The target is ribose 5-phosphate isomerase from Clostridiaceae.

Target sequence: MKRYFNDKEKVYSKIINMLCKYQGLSKKELLSILKDESCRYLFFLLVNKYECYDLDILKRDFPSVNKNNMKNNIKKAKEKLLLNKHIRDMYFEAEEVIDRAK

Starting nanobody (VHH) binder, numbered sequentially: DVQLVESGGGLVQPGGSLRLSCAASGFLVFVQIMGWFRQAPGKEREFIGAINLGDGSTYYAVSEKGRFTISRDNSKNTLYLQMNSLRPEDTAVYYCAAGLPGIKITDPSQYKYWGQGTLVTVSS

Predicted starting complex, target first:
């Protein structure tokens, strides 16, 4: 595994672990709730912000992600953020927590 | 950690009214549903009603028949249950619950976070 992939994988794992810790979830439980489209798009925005929105990483947990839909997933996720206050509040709460923990 | 704390329970006469509060705190990301349940002695937890935090939609059990109203504080994180025309049959421990996406809102076993409950006694 190349260094740059390993660094992205470490950041991805940190995001997963922090969301699990602060929400009181196992990874299995977190992935289950991310089957919900709004929660999944929120998660993709976080992963994208921290520069680990990568097919090889995401494909392990999200089999429906492929090269063809990567850009559209982010476009739709940004649309959800604009249209739904609850999703915006959740995103910024999660972002603040992740930023504080580095 | 999500914490839910109910308050406002007590003794009330038949026909009276009572307002319960549920204060939610902690990391509320992915909490999509908040609901009220009650449990009378010897019975299973009964769904009263719920609110979807995303769109504000409210849902009520048919049995409440317009006597109970769910609302929330505009500052968020506080859920209310206004109970009117109370009857002795409403005597129970009342629980606030919070659920993650995709749950069946009437099924208490699918809510992940629970308060400790507040006792409501309706008696003369």
């Amino acid at each position: 595994m190349k260094r740059y992939f390993n660094d992205k994988e470490k950041v991805y794992s940190k995001i997963i672990n922090m969301l699990c810790k602060y929400q009181g979830l196992s990874k299995k439980e977190l992935l289950s709730i991310l089957k919900d489209e709004s929660c999944r798009y929120l998660f993709f925005l976080l992963v994208n912000k921290y520069e680990c929105y990568d097919l090889d990483i995401l494909k392990r947990d999200f089999p429906s992600v492929n090269k063809n839909n990567m850009k559209n997933n982010i476009k739709k996720a940004k649309e959800k953020l604009l249209l739904n206050k609850h999703i915006r509040d959740m995103y910024f709460e999660a972002e603040e927590v992740i930023d504080r923990a580095k | 950690d999500v914490q839910l704390v109910e308050s406002g329970g007590g003794l009330v006469q038949p026909g009276g009214s009572l307002r319960l509060s549920c204060a939610a705190s902690g990391f509320l990301v992915f909490v999509q549903i908040m609901g009220w349940f009650r449990q009378a002695p010897g019975k299973e937890r009964e769904f009263i009603g719920a609110i979807n935090l995303g769109d504000g939609s409210t849902y009520y059990a048919v049995s409440e028949k317009g006597r109970f109203t769910i609302s929330r504080d505009n500052s968020k994180n506080t859920l209310y249950l206004q109970m009117n025309s109370l009857r002795p049959e409403d005597t129970a421990v009342y629980y606030c619950a919070a659920g993650l996406p995709g749950i069946k809102i009437t099924d208490p076993s699918q809510y992940k976070y629970w308060g400790q409950g507040t006792l409501v006694t309706v008696s003369s």

All structures and all effects of sequence changes are inferred from computational predictions, not measured.

The predicted affinity class for binder substitution F30M is severely compromised relative to the starting design. In that design, F30 of CDR1 packs against target L19, Q23, L30, I33, L34, C39 and L42, whereas the mutant cannot be placed reliably on the target. A flexible methionine may fill this largely hydrophobic pocket less well than a rigid ring. The starting design remains the template, meaning the best design so far.

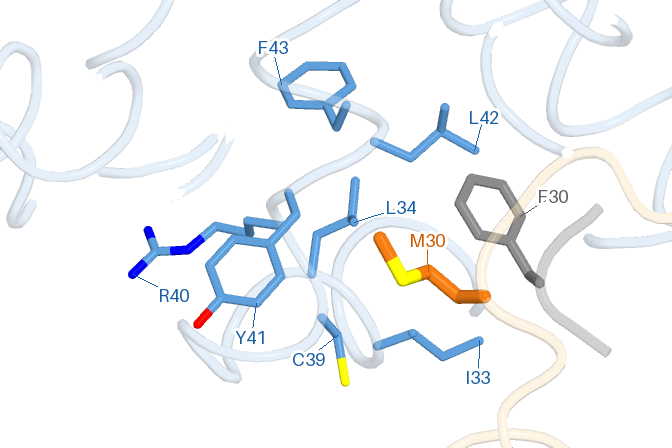
Binder F30M beside target I33, L34, C39 and L42, with the old side chain in gray, the new one in orange and target residues in blue. Throughout, dashed lines are the polar contacts of just the one model drawn; the text goes by what most predictions agree on, which may be fewer bonds.

With V29K, interaction with the target is predicted to be strongly disfavoured. V29 in CDR1 rests against target M90, E93 and A94, and its backbone hydrogen-bonds to target Q23. The mutant has no dependable binding mode, which suggests that a long, charged side chain is hard to accommodate here despite the nearby glutamate. The template keeps V29.

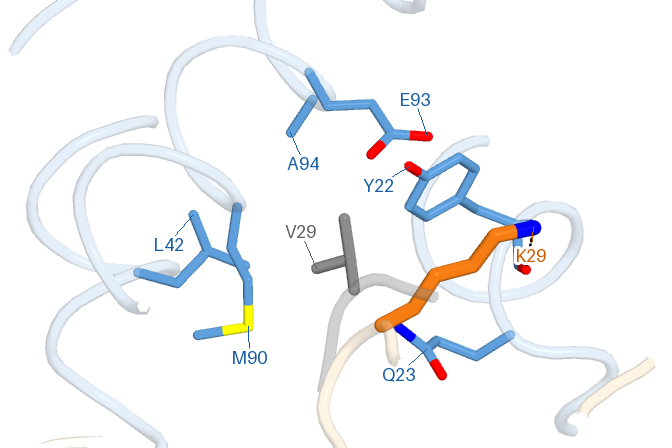
Binder V29K with target Q23, M90, E93 and A94.

F30I/Y113W likely makes a poorer binder than the template. Binder I30 touches target C39 and M90 in place of the broad phenylalanine pocket. In CDR3, W113 keeps the tyrosine's hydrogen bond to the target Q23 backbone and adds packing on target L25. The binder shifts, its L28 engaging target L19, Q23 and E93 as its F27 leaves target Y22 and Q23. Poorer pocket filling is a plausible cause, but the two substitutions are not separated, and neither is kept.

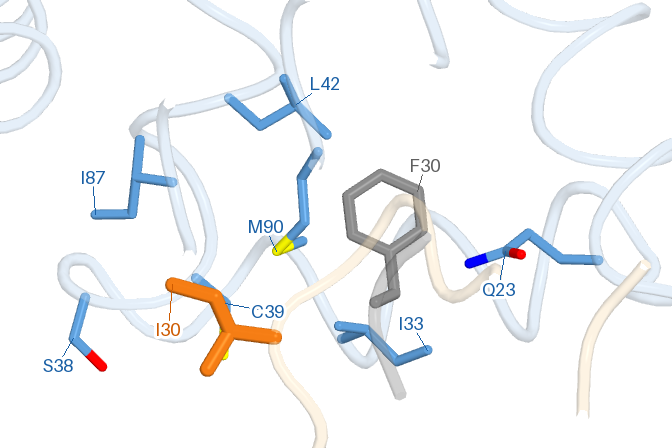
Binder F30I with target I33, C39, L42 and M90.

Against the template, V29I/L53G loses heavily on predicted affinity. The mutant yields no reliable complex. Isoleucine adds bulk where binder V29 meets target M90, E93 and A94, while glycine removes the CDR2 side chain that lies against target H86. Either crowding or lost packing could be responsible, and the template is unchanged.

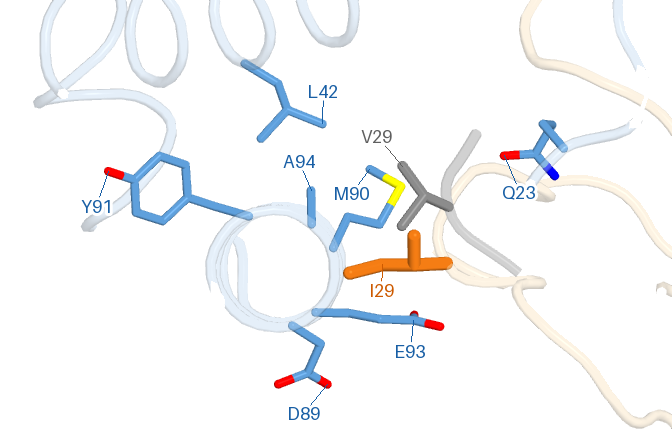
Binder V29I, overlaid on the template's pose, with target M90, E93 and A94.

For L28T, the predicted affinity class is improved. L28 in CDR1 only grazes target E93, whereas T28 hydrogen-bonds to it through both side chain and backbone. A small hydroxyl-bearing residue appears to suit this acidic neighbour better than leucine, even though binder L53 loses its packing on target H86. This mutant becomes the template.

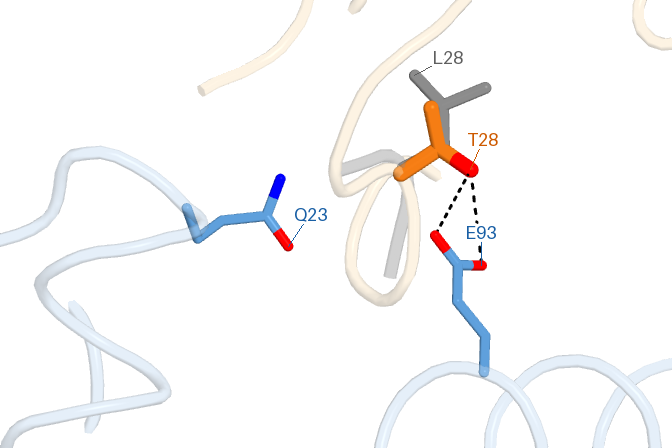
Binder L28T with target Q23 and E93.

Under G26D, interaction with the target is expected to be strongly disfavoured. Both glycine and aspartate at this CDR1 position make only marginal contact with target E93. Nearby, however, binder F27 loses its packing on target L19, and the binder F30 backbone loses a hydrogen bond to target Q23. Charge repulsion from the glutamate or reduced backbone freedom may disturb the loop. G26 is retained.

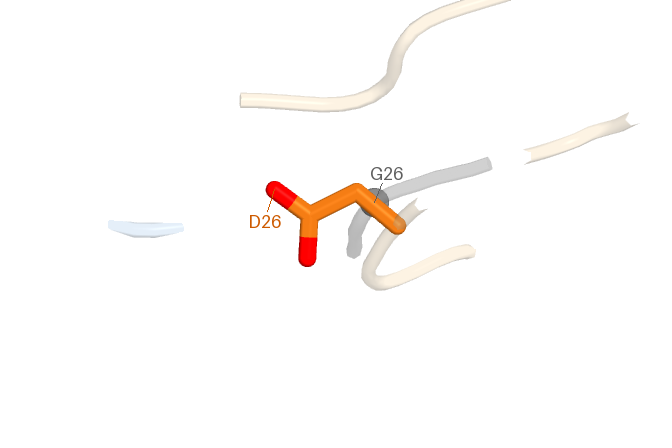
Binder G26D, with no target residue near enough to be drawn.

Q32M likely gives a better binder than the template. Q32 in CDR1 hydrogen-bonds to target D36, while M32 instead packs among target S38, C39, I87 and M90. The binder repositions, gaining contact between its F27 and target H86, and hydrogen bonds from its V29 backbone to target Q23 and from its N52 to target D36. Binder F27 leaves target L19 and Y22, and binder D1 loses a backbone hydrogen bond to that tyrosine. The added nonpolar packing seems to outweigh these losses, and M32 is carried forward.

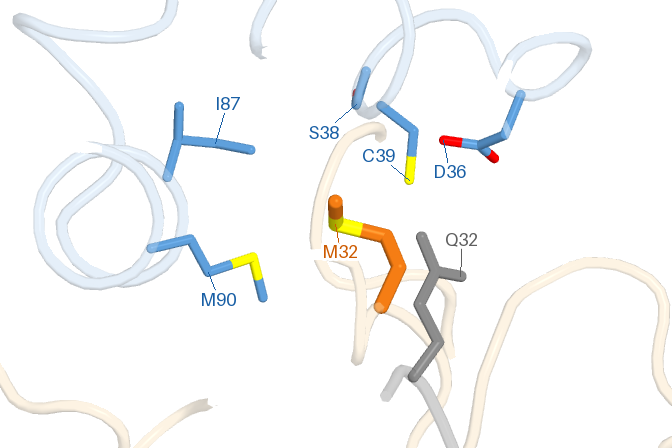
Binder Q32M with target D36, S38, C39, I87 and M90.

Against the new template, G54H loses on predicted affinity by a wide margin. G54 in CDR2 makes a backbone hydrogen bond to target K80. H54 bonds instead to target S38 and, through its backbone, to target N84. Binder M32 loses its packing on target S38 and C39, and binder F27 moves from target H86 to Y22 and Q23. The new bonds apparently do not compensate for the rearranged CDR1, and the mutant is set aside.

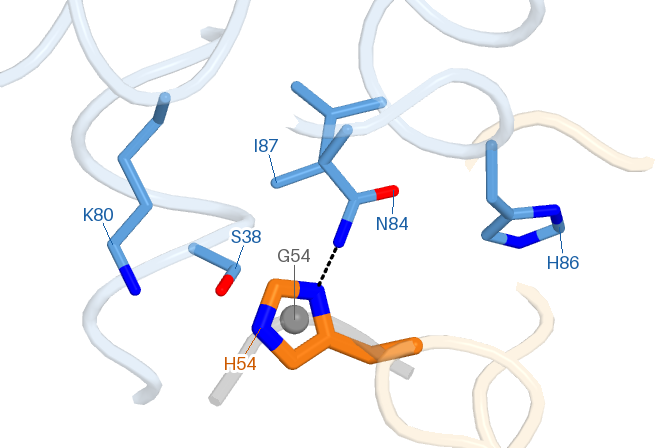
Binder G54H with target S38, K80, N84, H86 and I87.

The predicted affinity class for M32S is compromised. Serine only brushes target C39 and H86, where methionine packs against target S38, C39, I87 and M90. A hydrogen bond from binder framework residue N77 to target D89 also disappears. Serine is probably too short and polar to fill this site, so the template keeps M32.

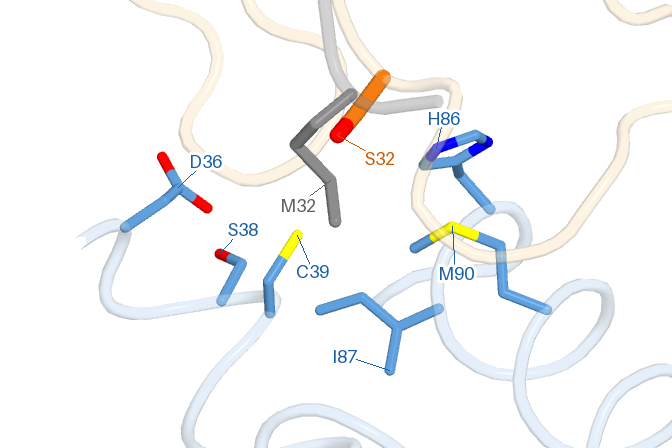
Binder M32S with target S38, C39, H86, I87 and M90.

With G54S, interaction with the target is predicted to be disfavoured. The backbone hydrogen bond to target K80 gives way to glancing contacts with target S38, K80 and N84, and neighbouring binder L53 loses its backbone bond to target N84. Even a small side chain seems to disturb the way this loop presents its backbone. G54 stays.

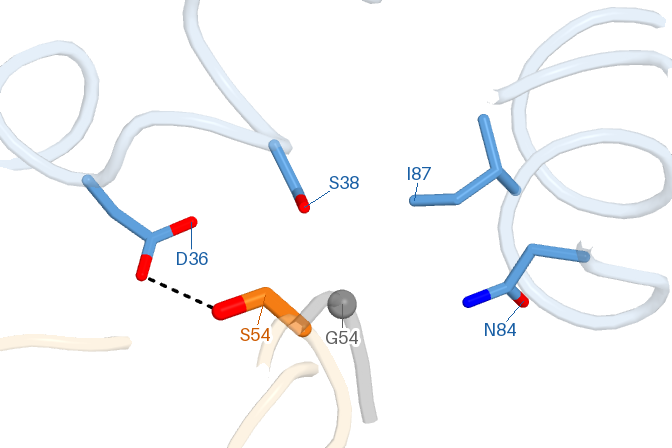
Binder G54S with target D36, S38, N84 and I87.

T28I/M32Q is likely a much poorer binder than the template. Binder T28, which in this template lies against target Y22, becomes an isoleucine resting on target D89 and M90. Binder Q32 hydrogen-bonds to target D36 and H86 but keeps only target C39 among the methionine's packing partners. The binder G54 bond to target K80 is also lost. The result agrees with the earlier preference for methionine over glutamine, although T28I may contribute. Neither substitution is kept.

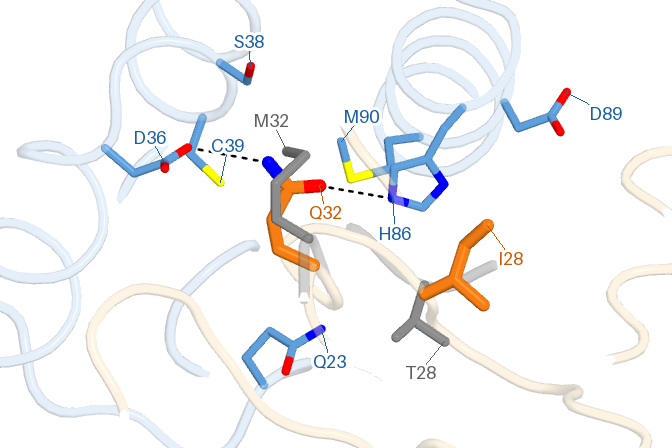
Binder T28I/M32Q with target D36, C39, H86, D89 and M90.

Compared with the template, T28L/L53I loses substantially on predicted affinity. Binder L28 trades the threonine's packing on target Y22 for a backbone hydrogen bond to target E93. Binder I53 still contacts target H86 but lacks the leucine's backbone bond to target N84. The pose changes, bringing binder K112 to target G24 and L25 while binder V29 loses its bond to target Q23 and binder M32 leaves target S38. Reversing the favourable L28T substitution may explain part of the loss. The template is unchanged.

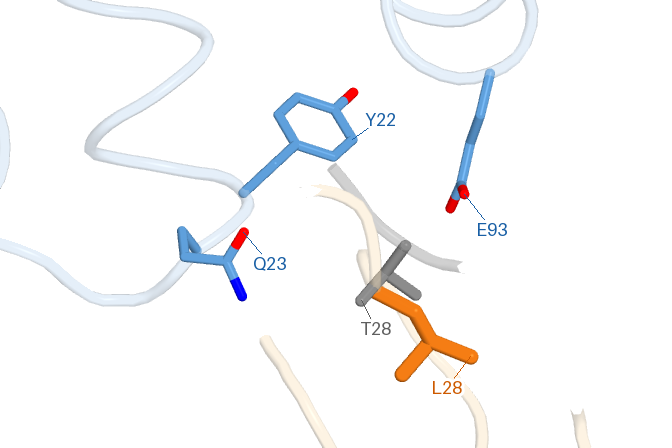
Binder T28L with target Y22, Q23 and E93.

For F30I alone, the predicted affinity class is severely compromised. Binder F30 sits among target L19, L30, I33, L34, C39 and L42, and no trustworthy pose emerges once isoleucine replaces it. Together with F30M, this suggests that hydrophobicity is not sufficient and that the pocket needs the size and flat shape of the ring. F30 is retained.

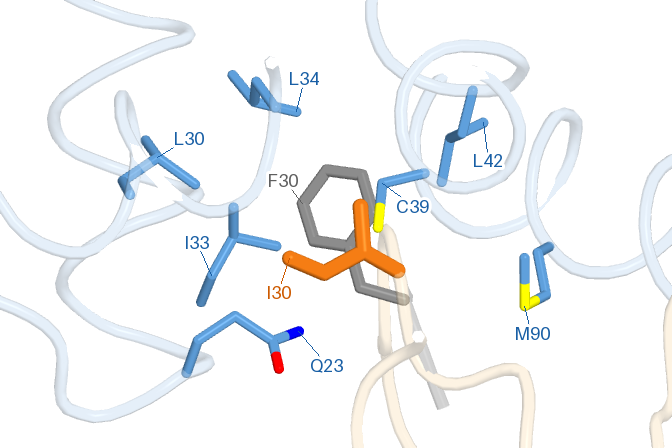
Binder F30I with target L30, I33, L34, C39 and L42.

Under G54Y, interaction with the target is expected to be strongly disfavoured. In place of the glycine's backbone bond to target K80, Y54 bonds to that lysine through its side chain, packs against target S38, N84 and I87, and makes a backbone bond to target N84. Elsewhere, hydrogen bonds from binder N52 to target D36 and from binder N77 to target D89 are lost, and binder F27 moves off target H86 toward Y22, Q23 and E93. As with histidine and serine, a side chain here appears to cost contacts elsewhere, and the template keeps glycine.

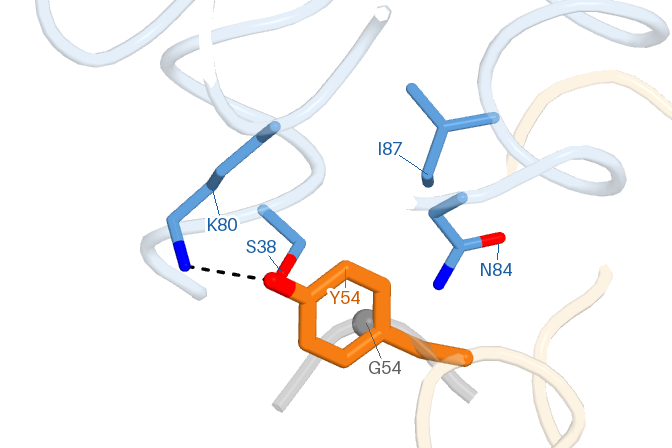
Binder G54Y with target S38, K80, N84 and I87.

F30Y likely makes a far poorer binder than the template. The tyrosine stays in the pocket and hydrogen-bonds to the target C39 backbone, exchanging contact with target L19 for Q23. Binder M32, however, loses target S38 and I87, and binder F27 again leaves target H86. Accommodating the hydroxyl may displace CDR1 enough to loosen the adjacent packing. The substitution is not kept.

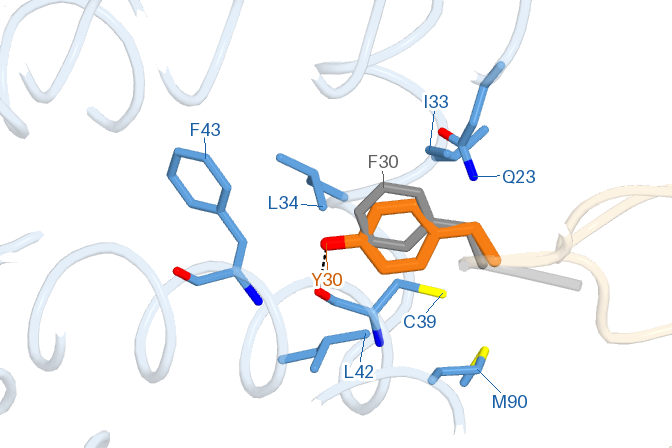
Binder F30Y with target Q23, I33, L34, C39 and L42.

Against the template, L53I/Y113N wins on predicted affinity. Binder I53 preserves the leucine's packing on target H86 and its backbone bond to target N84, and neither tyrosine nor asparagine at binder position 113 contacts the target consistently. The local contacts therefore do not explain the gain, and neither substitution can be credited alone. Elsewhere, binder F27 moves from target H86 to Y22, binder V29 gains target M90, and binder N74 gains target N84. Both substitutions are carried forward.

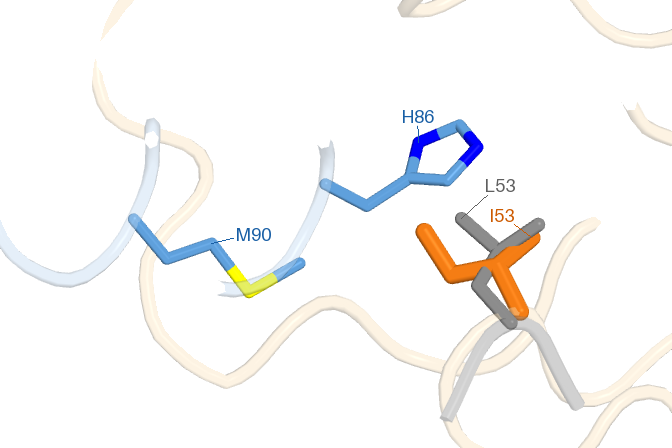
Binder L53I with target H86 and M90.

The predicted affinity class for F27Y/P101N is severely compromised. In the template, F27 of CDR1 lies against target Y22, E93 and V97, and P101 of CDR3 against target I33, D36 and C39. The mutant has no well-defined placement. Both substitutions add polarity at packing sites, and P101N also removes a backbone constraint, so either could account for the loss. Neither is adopted.

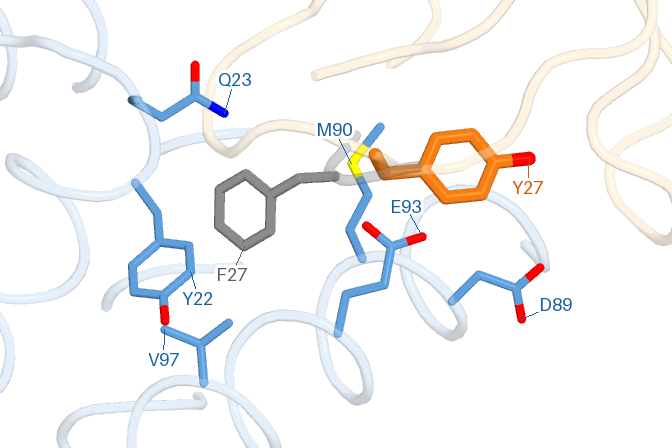
Binder F27Y, overlaid on the template's pose, with target Y22, E93 and V97.

The best design overall carries L28T/Q32M/L53I/Y113N. It has a confidently modelled interface and is predicted to bind far better than the starting design.

Final sequence: DVQLVESGGGLVQPGGSLRLSCAASGFTVFVMIMGWFRQAPGKEREFIGAINIGDGSTYYAVSEKGRFTISRDNSKNTLYLQMNSLRPEDTAVYYCAAGLPGIKITDPSQYKNWGQGTLVTVSS

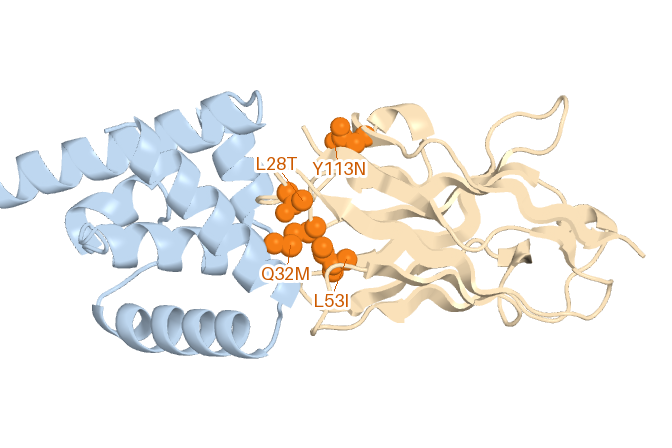
The whole final complex, with the target in pale blue, the binder in pale orange and side chains that differ from the start as orange spheres.

For this target, the predictions favour an interface built on hydrophobic packing by CDR1. Binder position 30 calls for phenylalanine in the pocket of target L19, L30, I33, L34, C39 and L42, with methionine, isoleucine and tyrosine each faring far worse as single substitutions. At binder position 32, the long, nonpolar methionine reaches target S38, C39, I87 and M90 and is preferred to glutamine or serine. Binder position 28 suits threonine, which can hydrogen-bond to target E93. The compact binder V29 covers target M90, E93 and A94, and the binder F27 ring covers target Y22, E93 and V97.

Around this core, the predictions favour a CDR2 that hydrogen-bonds through its backbone to target K80 and N84, with glycine at binder position 54, an aliphatic residue at 53 against target H86, and binder N52 bonded to target D36. Binder framework residues N74, K76 and N77 add contacts along target N84, K85, H86 and D89. In CDR3, L100 and P101 pack around target I33, while position 113 needs no aromatic ring in the best design. The changes to avoid are lysine at binder position 29, aspartate at 26, side chains at 54 and the paired polar substitutions at 27 and 101. Extra contacts at one residue are not expected to help when they loosen packing or hydrogen bonds elsewhere.